Substitutions in a minibinder against galectin-1-like isoform X1

The target is galectin-1-like isoform X1 from Antechinus flavipes.

Target sequence: MWIPFLILLLTCVTWRRSQFASLNLSFLPLFAINLNLQPGSILRLVGDISSNAYQFTIALNNIDNSTALHFTARFNYLRDHNKIVCNTRNNGKWGKEIRQNYFPFLKGIRVEIFIAFQGTYFKIKLPDGYEFSVPNRNEITLIETLGVSGDIIIRALSFE

Starting binder sequence: MKYELKPLSKDALNKIKTIDFLSDKEVLITFKDGDKVYVKIKEKGHEDTFKDKDGNKYKLKIS

Computed backbone of the complex, before any changes:
């Protein structure tokens, strides 16, 4: 991975403080702001994975530039092959990556992903019934934005 | 295709149950009370405004 990607990511995070959702992140398939996701909320996302996908990412953030959940499916990306990588971000700093060996995604296939905000953790439900949890390391109580990026076309978004 | 949805208040988003992205210019929004709003934008890259039955405003941009 060439260093400019890291610089671009930092620039995108800094720019988000203006509460503008669409500038340097114009490559995002979906960006939603003014969300009001609280503990007990369940987010359902349906998307079509590109037939030549390299990765897709789902990010849940609050307004103060903290990422409560960063979920990345990597088909072939940053030297990962068929790997799910989750993380959190606080004050511009990423935490320790949480990696899953199970990878229920196929290129060119429609997927349904549920993310339940349980308060102290997120419960993520994937195709084939696989579930895992990612801790809410930053004690975020309100999620205000959703970003989806990468090689996926979003078909539906539900708030349950 | 890139979608940006901006409810003009935090309480306005709480009324949305499902957003169906039907095409590169068309979105169907189902509210929790069962009401539906069909949105067809004229031009990608522009913000379009729509309302629910209670007059809450939303901005949608597809690019």
């Amino acid at each position: 991975m060439w260093i400019p990607f890291l610089i671009l990511l930092l620039t995108c995070v800094t720019w988000r403080r203006s509460q503008f959702a669409s500038l340097n992140l114009s490559f995002l398939p979906l960006f939603a702001i003014n969300l009001n996701l609280q503990p007990g909320s369940i987010l359902r996302l349906v998307g079509d994975i590109s037939s030549n996908a390299y990765q897709f990412t789902i990010a849940l953030n609050n307004i103060d530039n903290s990422t409560a959940l960063h979920f990345t499916a990597r088909f072939n990306y940053l030297r990962d092959h068929n790997k799910i990588v989750c993380n959190t971000r606080n004050n511009g700093k990423w935490g320790k990556e949480i990696r899953q060996n199970y990878f229920p995604f196929l290129k060119g296939i429609r997927v349904e992903i549920f993310i339940a905000f349980q308060g102290t953790y997120f419960k993520i439900k994937l195709p084939d019934g696989y579930e895992f949890s990612v801790p809410n390391r930053n004690e975020i109580t309100l999620i205000e934005t959703l970003g989806v990026s990468g090689d996926i076309i979003i078909r539906a978004l539900s708030f349950e | 295709m890139k979608y940006e949805l901006k409810p003009l208040s935090k309480d306005a988003l709480n009324k949305i149950k499902t957003i169906d992205f039907l095409s590169d210019k068309e979105v169907l929004i189902t509210f929790k009370d069962g009401d539906k709003v069909y949105v067809k934008i004229k031009e990608k890259g522009h913000e379009d405004t729509f309302k629910d039955k209670d007059g809450n405003k939303y901005k949608l941009k597809i690019s």

All structures and binding changes described here are computational predictions, not experimental observations.

1. E4L replaces the binder's Glu4, a first-strand residue that only grazes target Phe31. The substitution is predicted to stabilize binding. Leu4 rests against Phe31, and the neighboring binder Leu5 gains contact with target Ala32. A nonpolar side chain probably covers the aromatic ring better than a carboxylate, which is costly to remove from water. This variant becomes the template, the best design so far and the basis for the next substitution.

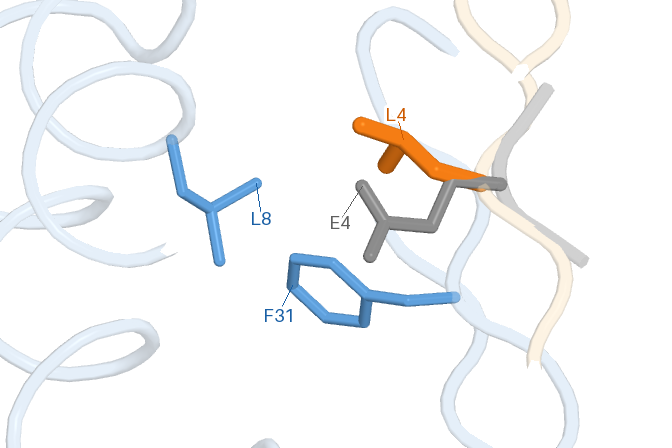
E4L near target Leu8 and Phe31, with the old binder laid onto the new pose; in close-ups the old side chain is gray, the new one orange and the target's residues blue. The close-ups each come from a single predicted structure, whose polar contacts are dashed; the text follows the consensus of the predictions, so the two can differ.

2. K61E reverses the charge of Lys61, which lies in the binder's sixth strand and brushes target Ile7. With K61E, the binder is expected to hold the target less tightly, so the template stands. Glu61 finds no lasting partner on the target, the pose shifts, and binder Leu5 leaves target Ala32. The effect may be indirect, since the original contact is so slight.

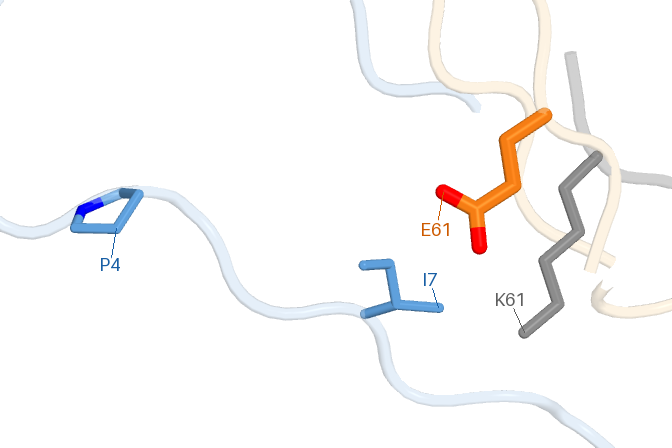
K61E with target Pro4 and Ile7.

3. M1R alters the binder's N-terminal loop, where Met1 lies at the fringe of target Pro29. Following M1R, the target is predicted to be bound less well than by the template, and Met1 stays. In a shifted pose, Arg1 meets target Leu28 and binder Pro7 meets target Asn34. However, binder Lys2 loses its hydrogen bond to the backbone of target Ser26, and binder Leu4 and Leu5 part from target Phe31 and Ala32. The new contacts apparently fail to repay the loosened first strand.

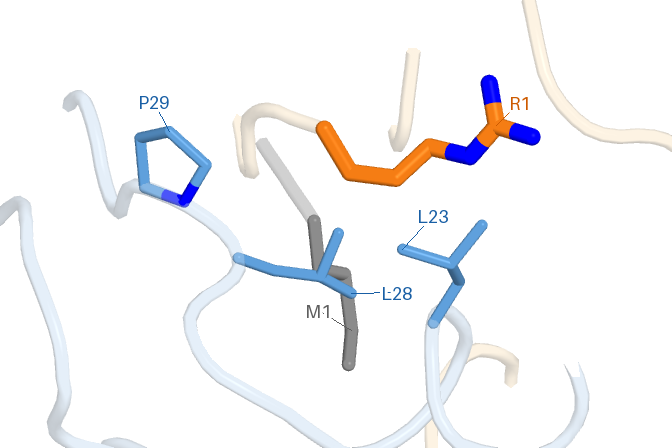
M1R near target Leu23, Leu28 and Pro29, with the old binder laid onto the new pose.

4. F21V shrinks Phe21 in the binder's second strand, a residue that lies against target Ile154, Arg155 and Ala156 and shares a backbone hydrogen bond with Arg155. Against the target, the F21V variant is computed to perform far worse than the template and is discarded. No reliable binding arrangement emerges for it. Valine suits a strand, so the likelier problem is the loss of the broad ring as an anchor.

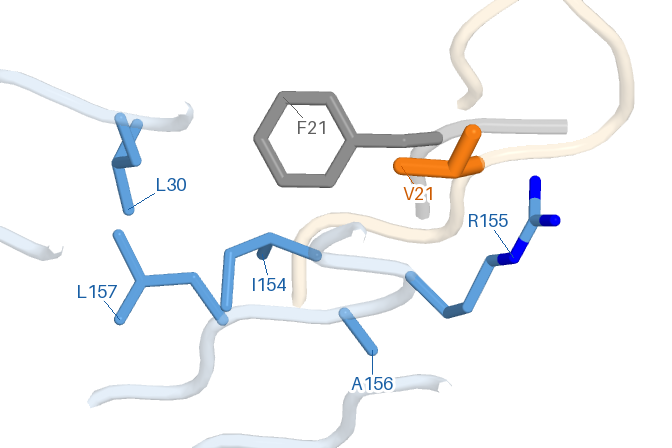
F21V near target Leu30 and Ile154 through Leu157, with the variant laid onto the earlier design's pose.

5. Y3N changes the binder's Tyr3, whose backbone pairs with those of target Pro29 and Phe31. The predicted outcome is a loss of affinity, and Tyr3 is retained. The binder adopts a different pose, with Asn3 against target Leu9. Asparagine favors strands less than tyrosine does, which may undermine the original backbone pairing.

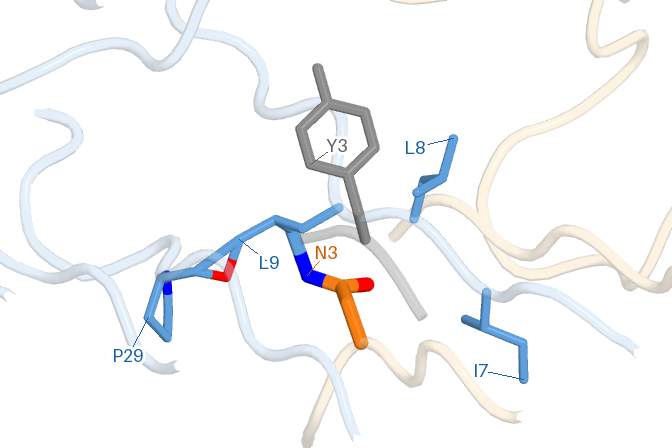
Y3N near target Ile7, Leu8, Leu9 and Pro29, with the old binder laid onto the new pose.

6. K6F replaces the binder's first-strand Lys6, which contacts target Thr11 and Ile33 and hydrogen-bonds to the Thr11 backbone. The change is predicted to be neutral for binding and is not adopted. Phe6 only skims Ile33, and the pose shifts. Binder Leu5 loses its backbone bond to Ile33, while binder Leu13 and Phe21 lose contact with target Phe159 and Ala156, respectively. The contacts do not explain why these losses cost so little.

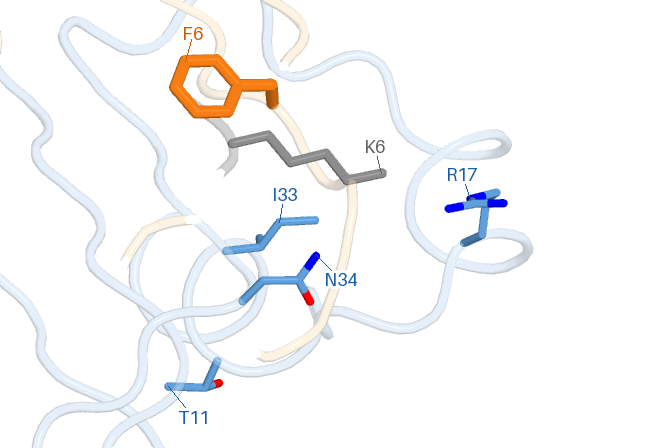
K6F with target Thr11, Arg17, Ile33 and Asn34.

7. N14K places a longer, charged side chain in the binder loop where Asn14 lightly touches target Asn36. With N14K, the binder is predicted to bind more tightly, and the variant becomes the template. Lys14 itself makes only marginal contact, with target Gln38. Elsewhere, binder Pro7 settles against target Asn34 and the backbone of binder Lys10 hydrogen-bonds to Asn36, although binder Lys2 loses its bond to target Ser26. The benefit may come from a better-seated loop.

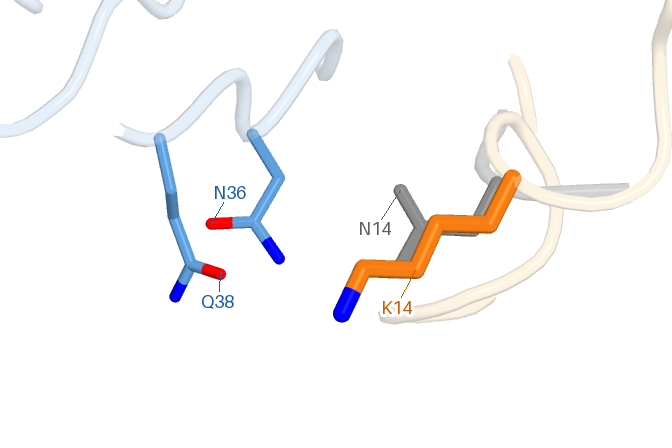
N14K with target Asn36 and Gln38.

8. D20Y introduces a ring in the binder's second strand, where Asp20 scarcely reaches target Arg155 and Ala156. Following D20Y, the target is expected to be bound about as well as by the template, which is kept. Tyr20 stays equally peripheral, though the pose shifts and binder Thr18 comes against target Ser158. The nearby arginine seems to gain little from either a carboxylate or a ring here.

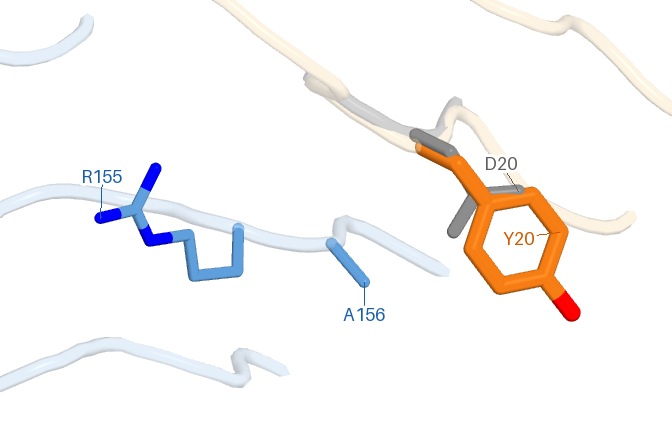
D20Y with target Arg155 and Ala156.

9. K17Y replaces Lys17 in the binder's second strand, which is hydrogen-bonded backbone to backbone with target Phe159. Against the target, the K17Y variant is predicted to perform worse than the template, so Lys17 remains. Tyr17 preserves the same bond and adds no contact, leaving the decline unexplained by the interface.

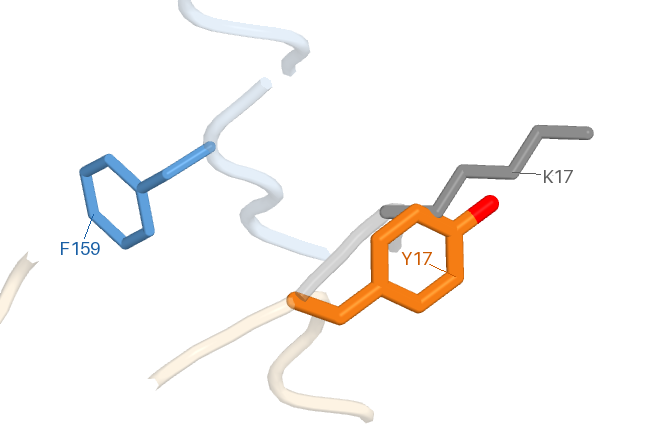
K17Y with target Phe159.

10. F21E puts a carboxylate in place of the binder ring that covers target Ile154, Arg155 and Ala156. The predicted outcome is a large loss of affinity, and the template is unchanged. The variant cannot be placed on the target with confidence. Although Arg155 is close, the site probably requires a broad nonpolar surface, and burying a charge there would be costly.

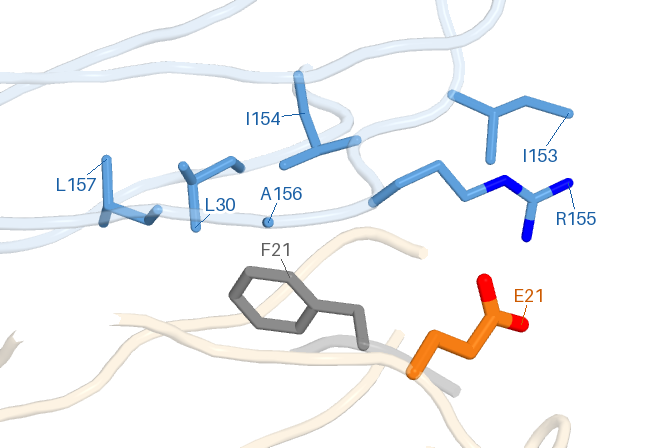
F21E near target Leu30 and Ile153 through Leu157, with the variant laid onto the earlier design's pose.

11. L5W enlarges the binder's Leu5, which rests on target Ala32 and forms backbone hydrogen bonds with target Phe31 and Ile33. The substitution is computed to destabilize binding and is set aside. The binder takes up another pose, in which Trp5 has no persistent target contact. The double ring may be too bulky to fit while the strands remain paired.

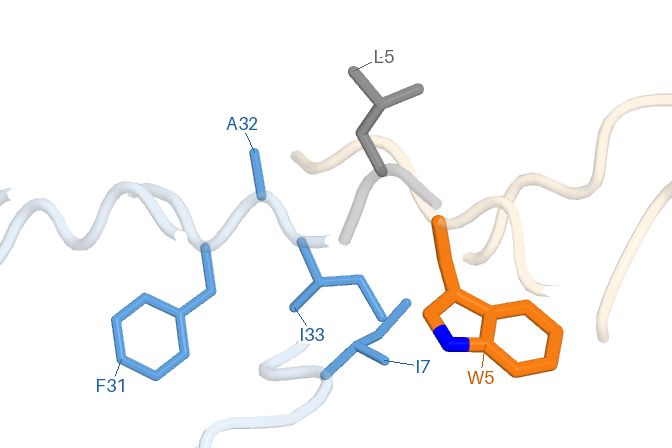
L5W with target Ile7, Phe31, Ala32 and Ile33.

12. L5F gives the same binder position, over target Ala32, a single aromatic ring. With L5F, the binder is expected to bind more tightly, and this variant is the new template. Phe5 keeps the Ala32 contact and the backbone bonds to target Phe31 and Ile33, while binder Met1 gains backbone bonds to target Leu25 and Ser26. Phenylalanine plausibly fills the space above the small alanine better than leucine does, without the crowding suspected for tryptophan.

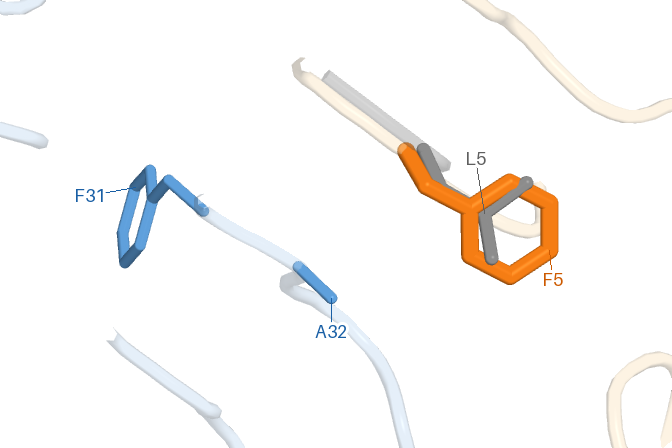
L5F with target Phe31 and Ala32.

13. D20E lengthens the binder's Asp20, still at the margin of target Arg155 and Ala156. Following D20E, predicted binding is about as good as the template's, and Asp20 is kept. Glu20 engages those residues no more closely, and binder Met1 loses its backbone bond to target Ser26. Extra reach yields no salt bridge, consistent with a position that contributes little.

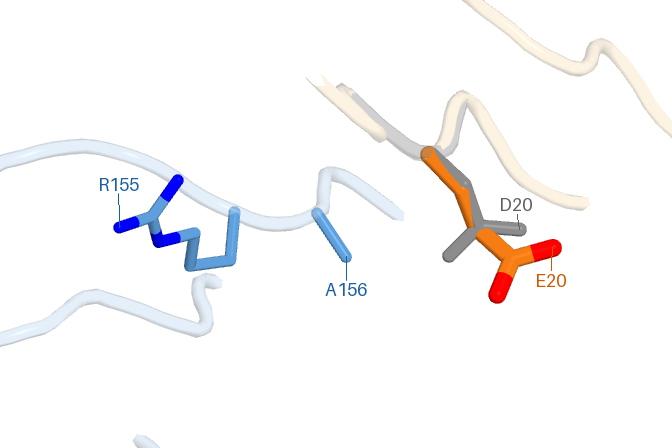
D20E with target Arg155 and Ala156.

14. K6Q removes the charge of the binder's Lys6, which now lies against target Ile33 and Asn34. Against the target, the K6Q variant is modelled as performing on par with the template and is not carried forward. Gln6 retains only the Ile33 contact. Together with K6F, this suggests that a positive charge is dispensable here.

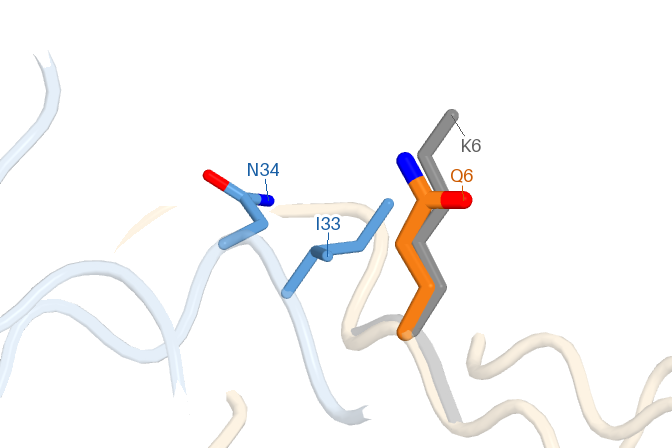
K6Q with target Ile33 and Asn34.

15. K10E reverses the charge of the binder's loop residue Lys10, which in this template only brushes target Asn36. The predicted outcome is essentially no change in affinity, so Lys10 stays. Glu10 hydrogen-bonds to Asn36 through its backbone. Such a bond needs no particular side chain, which may explain why either charge is tolerated.

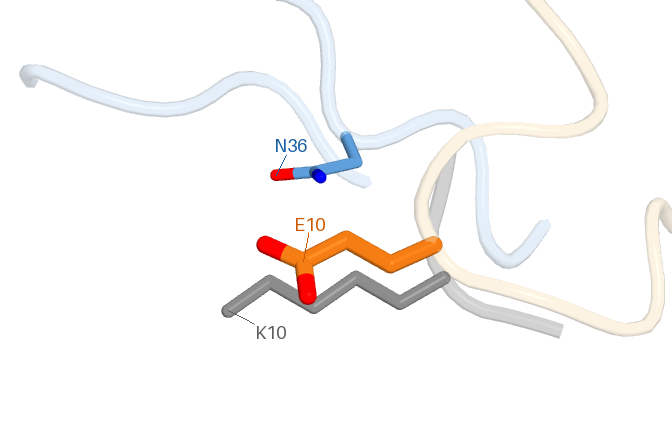
K10E with target Asn36.

16. F21L substitutes a branched aliphatic side chain for the binder ring lying across target Ile154, Arg155 and Ala156. The change is predicted to destabilize binding strongly, and Phe21 is retained. Leu21 keeps the Ile154 and Arg155 contacts and the backbone bond to Arg155, but misses Ala156. Farther away, binder Met1 and Lys2 lose their backbone bonds to target Leu25 and Leu28, respectively. Taken with valine and glutamate, this implies that the ring's size and flat shape matter beyond hydrophobicity alone.

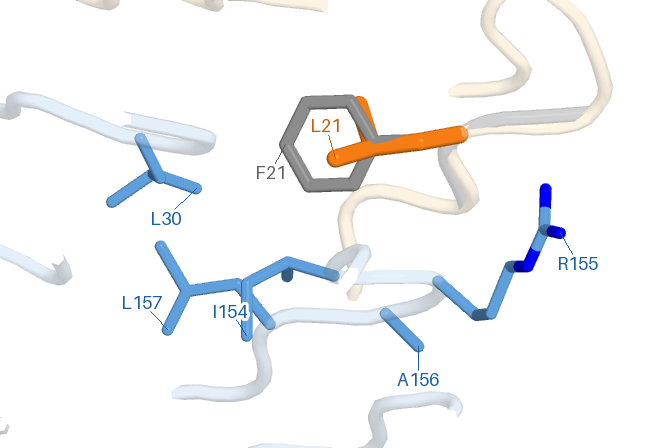
F21L with target Leu30 and Ile154 through Leu157.

The best design is the variant from paragraph 12, carrying E4L, L5F and N14K. It has a confidently modelled interface and is predicted to bind far better than the starting binder.

Final binder sequence: MKYLFKPLSKDALKKIKTIDFLSDKEVLITFKDGDKVYVKIKEKGHEDTFKDKDGNKYKLKIS

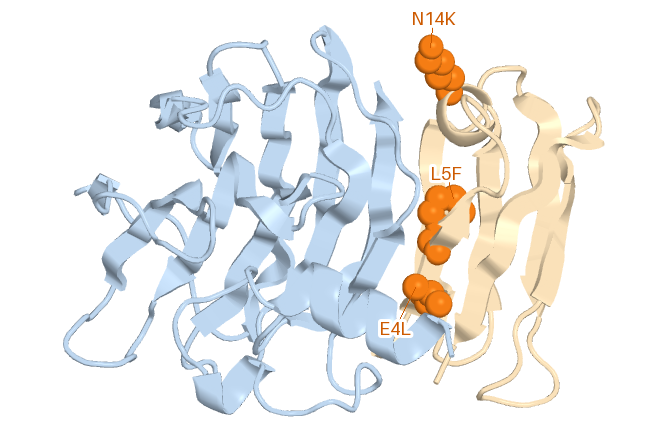
The whole final complex, with the target pale blue, the binder pale orange and the side chains that differ from the start as orange spheres.

The predictions favor a binder that pairs its backbone with two stretches of the target. Binder residues 1 to 7 follow target Leu25 through Asn34, while binder residues 17, 19 and 21 bond to target Phe159, Leu157 and Arg155. Between these segments, binder Leu13 and Ile16 supply nonpolar contact with target Phe159, and Leu13 also reaches target Leu35 and Leu37.

Among the binder side chains tried, the predictions depend most on phenylalanine at position 21, over target Ile154 to Ala156. They also favor leucine at 4 against target Phe31, phenylalanine at 5 over target Ala32, and lysine at loop position 14. Binder positions 6, 10 and 20 tolerate the alternatives tested without benefit. The changes to avoid are smaller or charged residues at 21, tryptophan at 5, asparagine at 3, arginine at 1, tyrosine at 17 and glutamate at 61. Several of these displace the binder, so added bulk or charge is best judged by whether it leaves the strand pairing intact.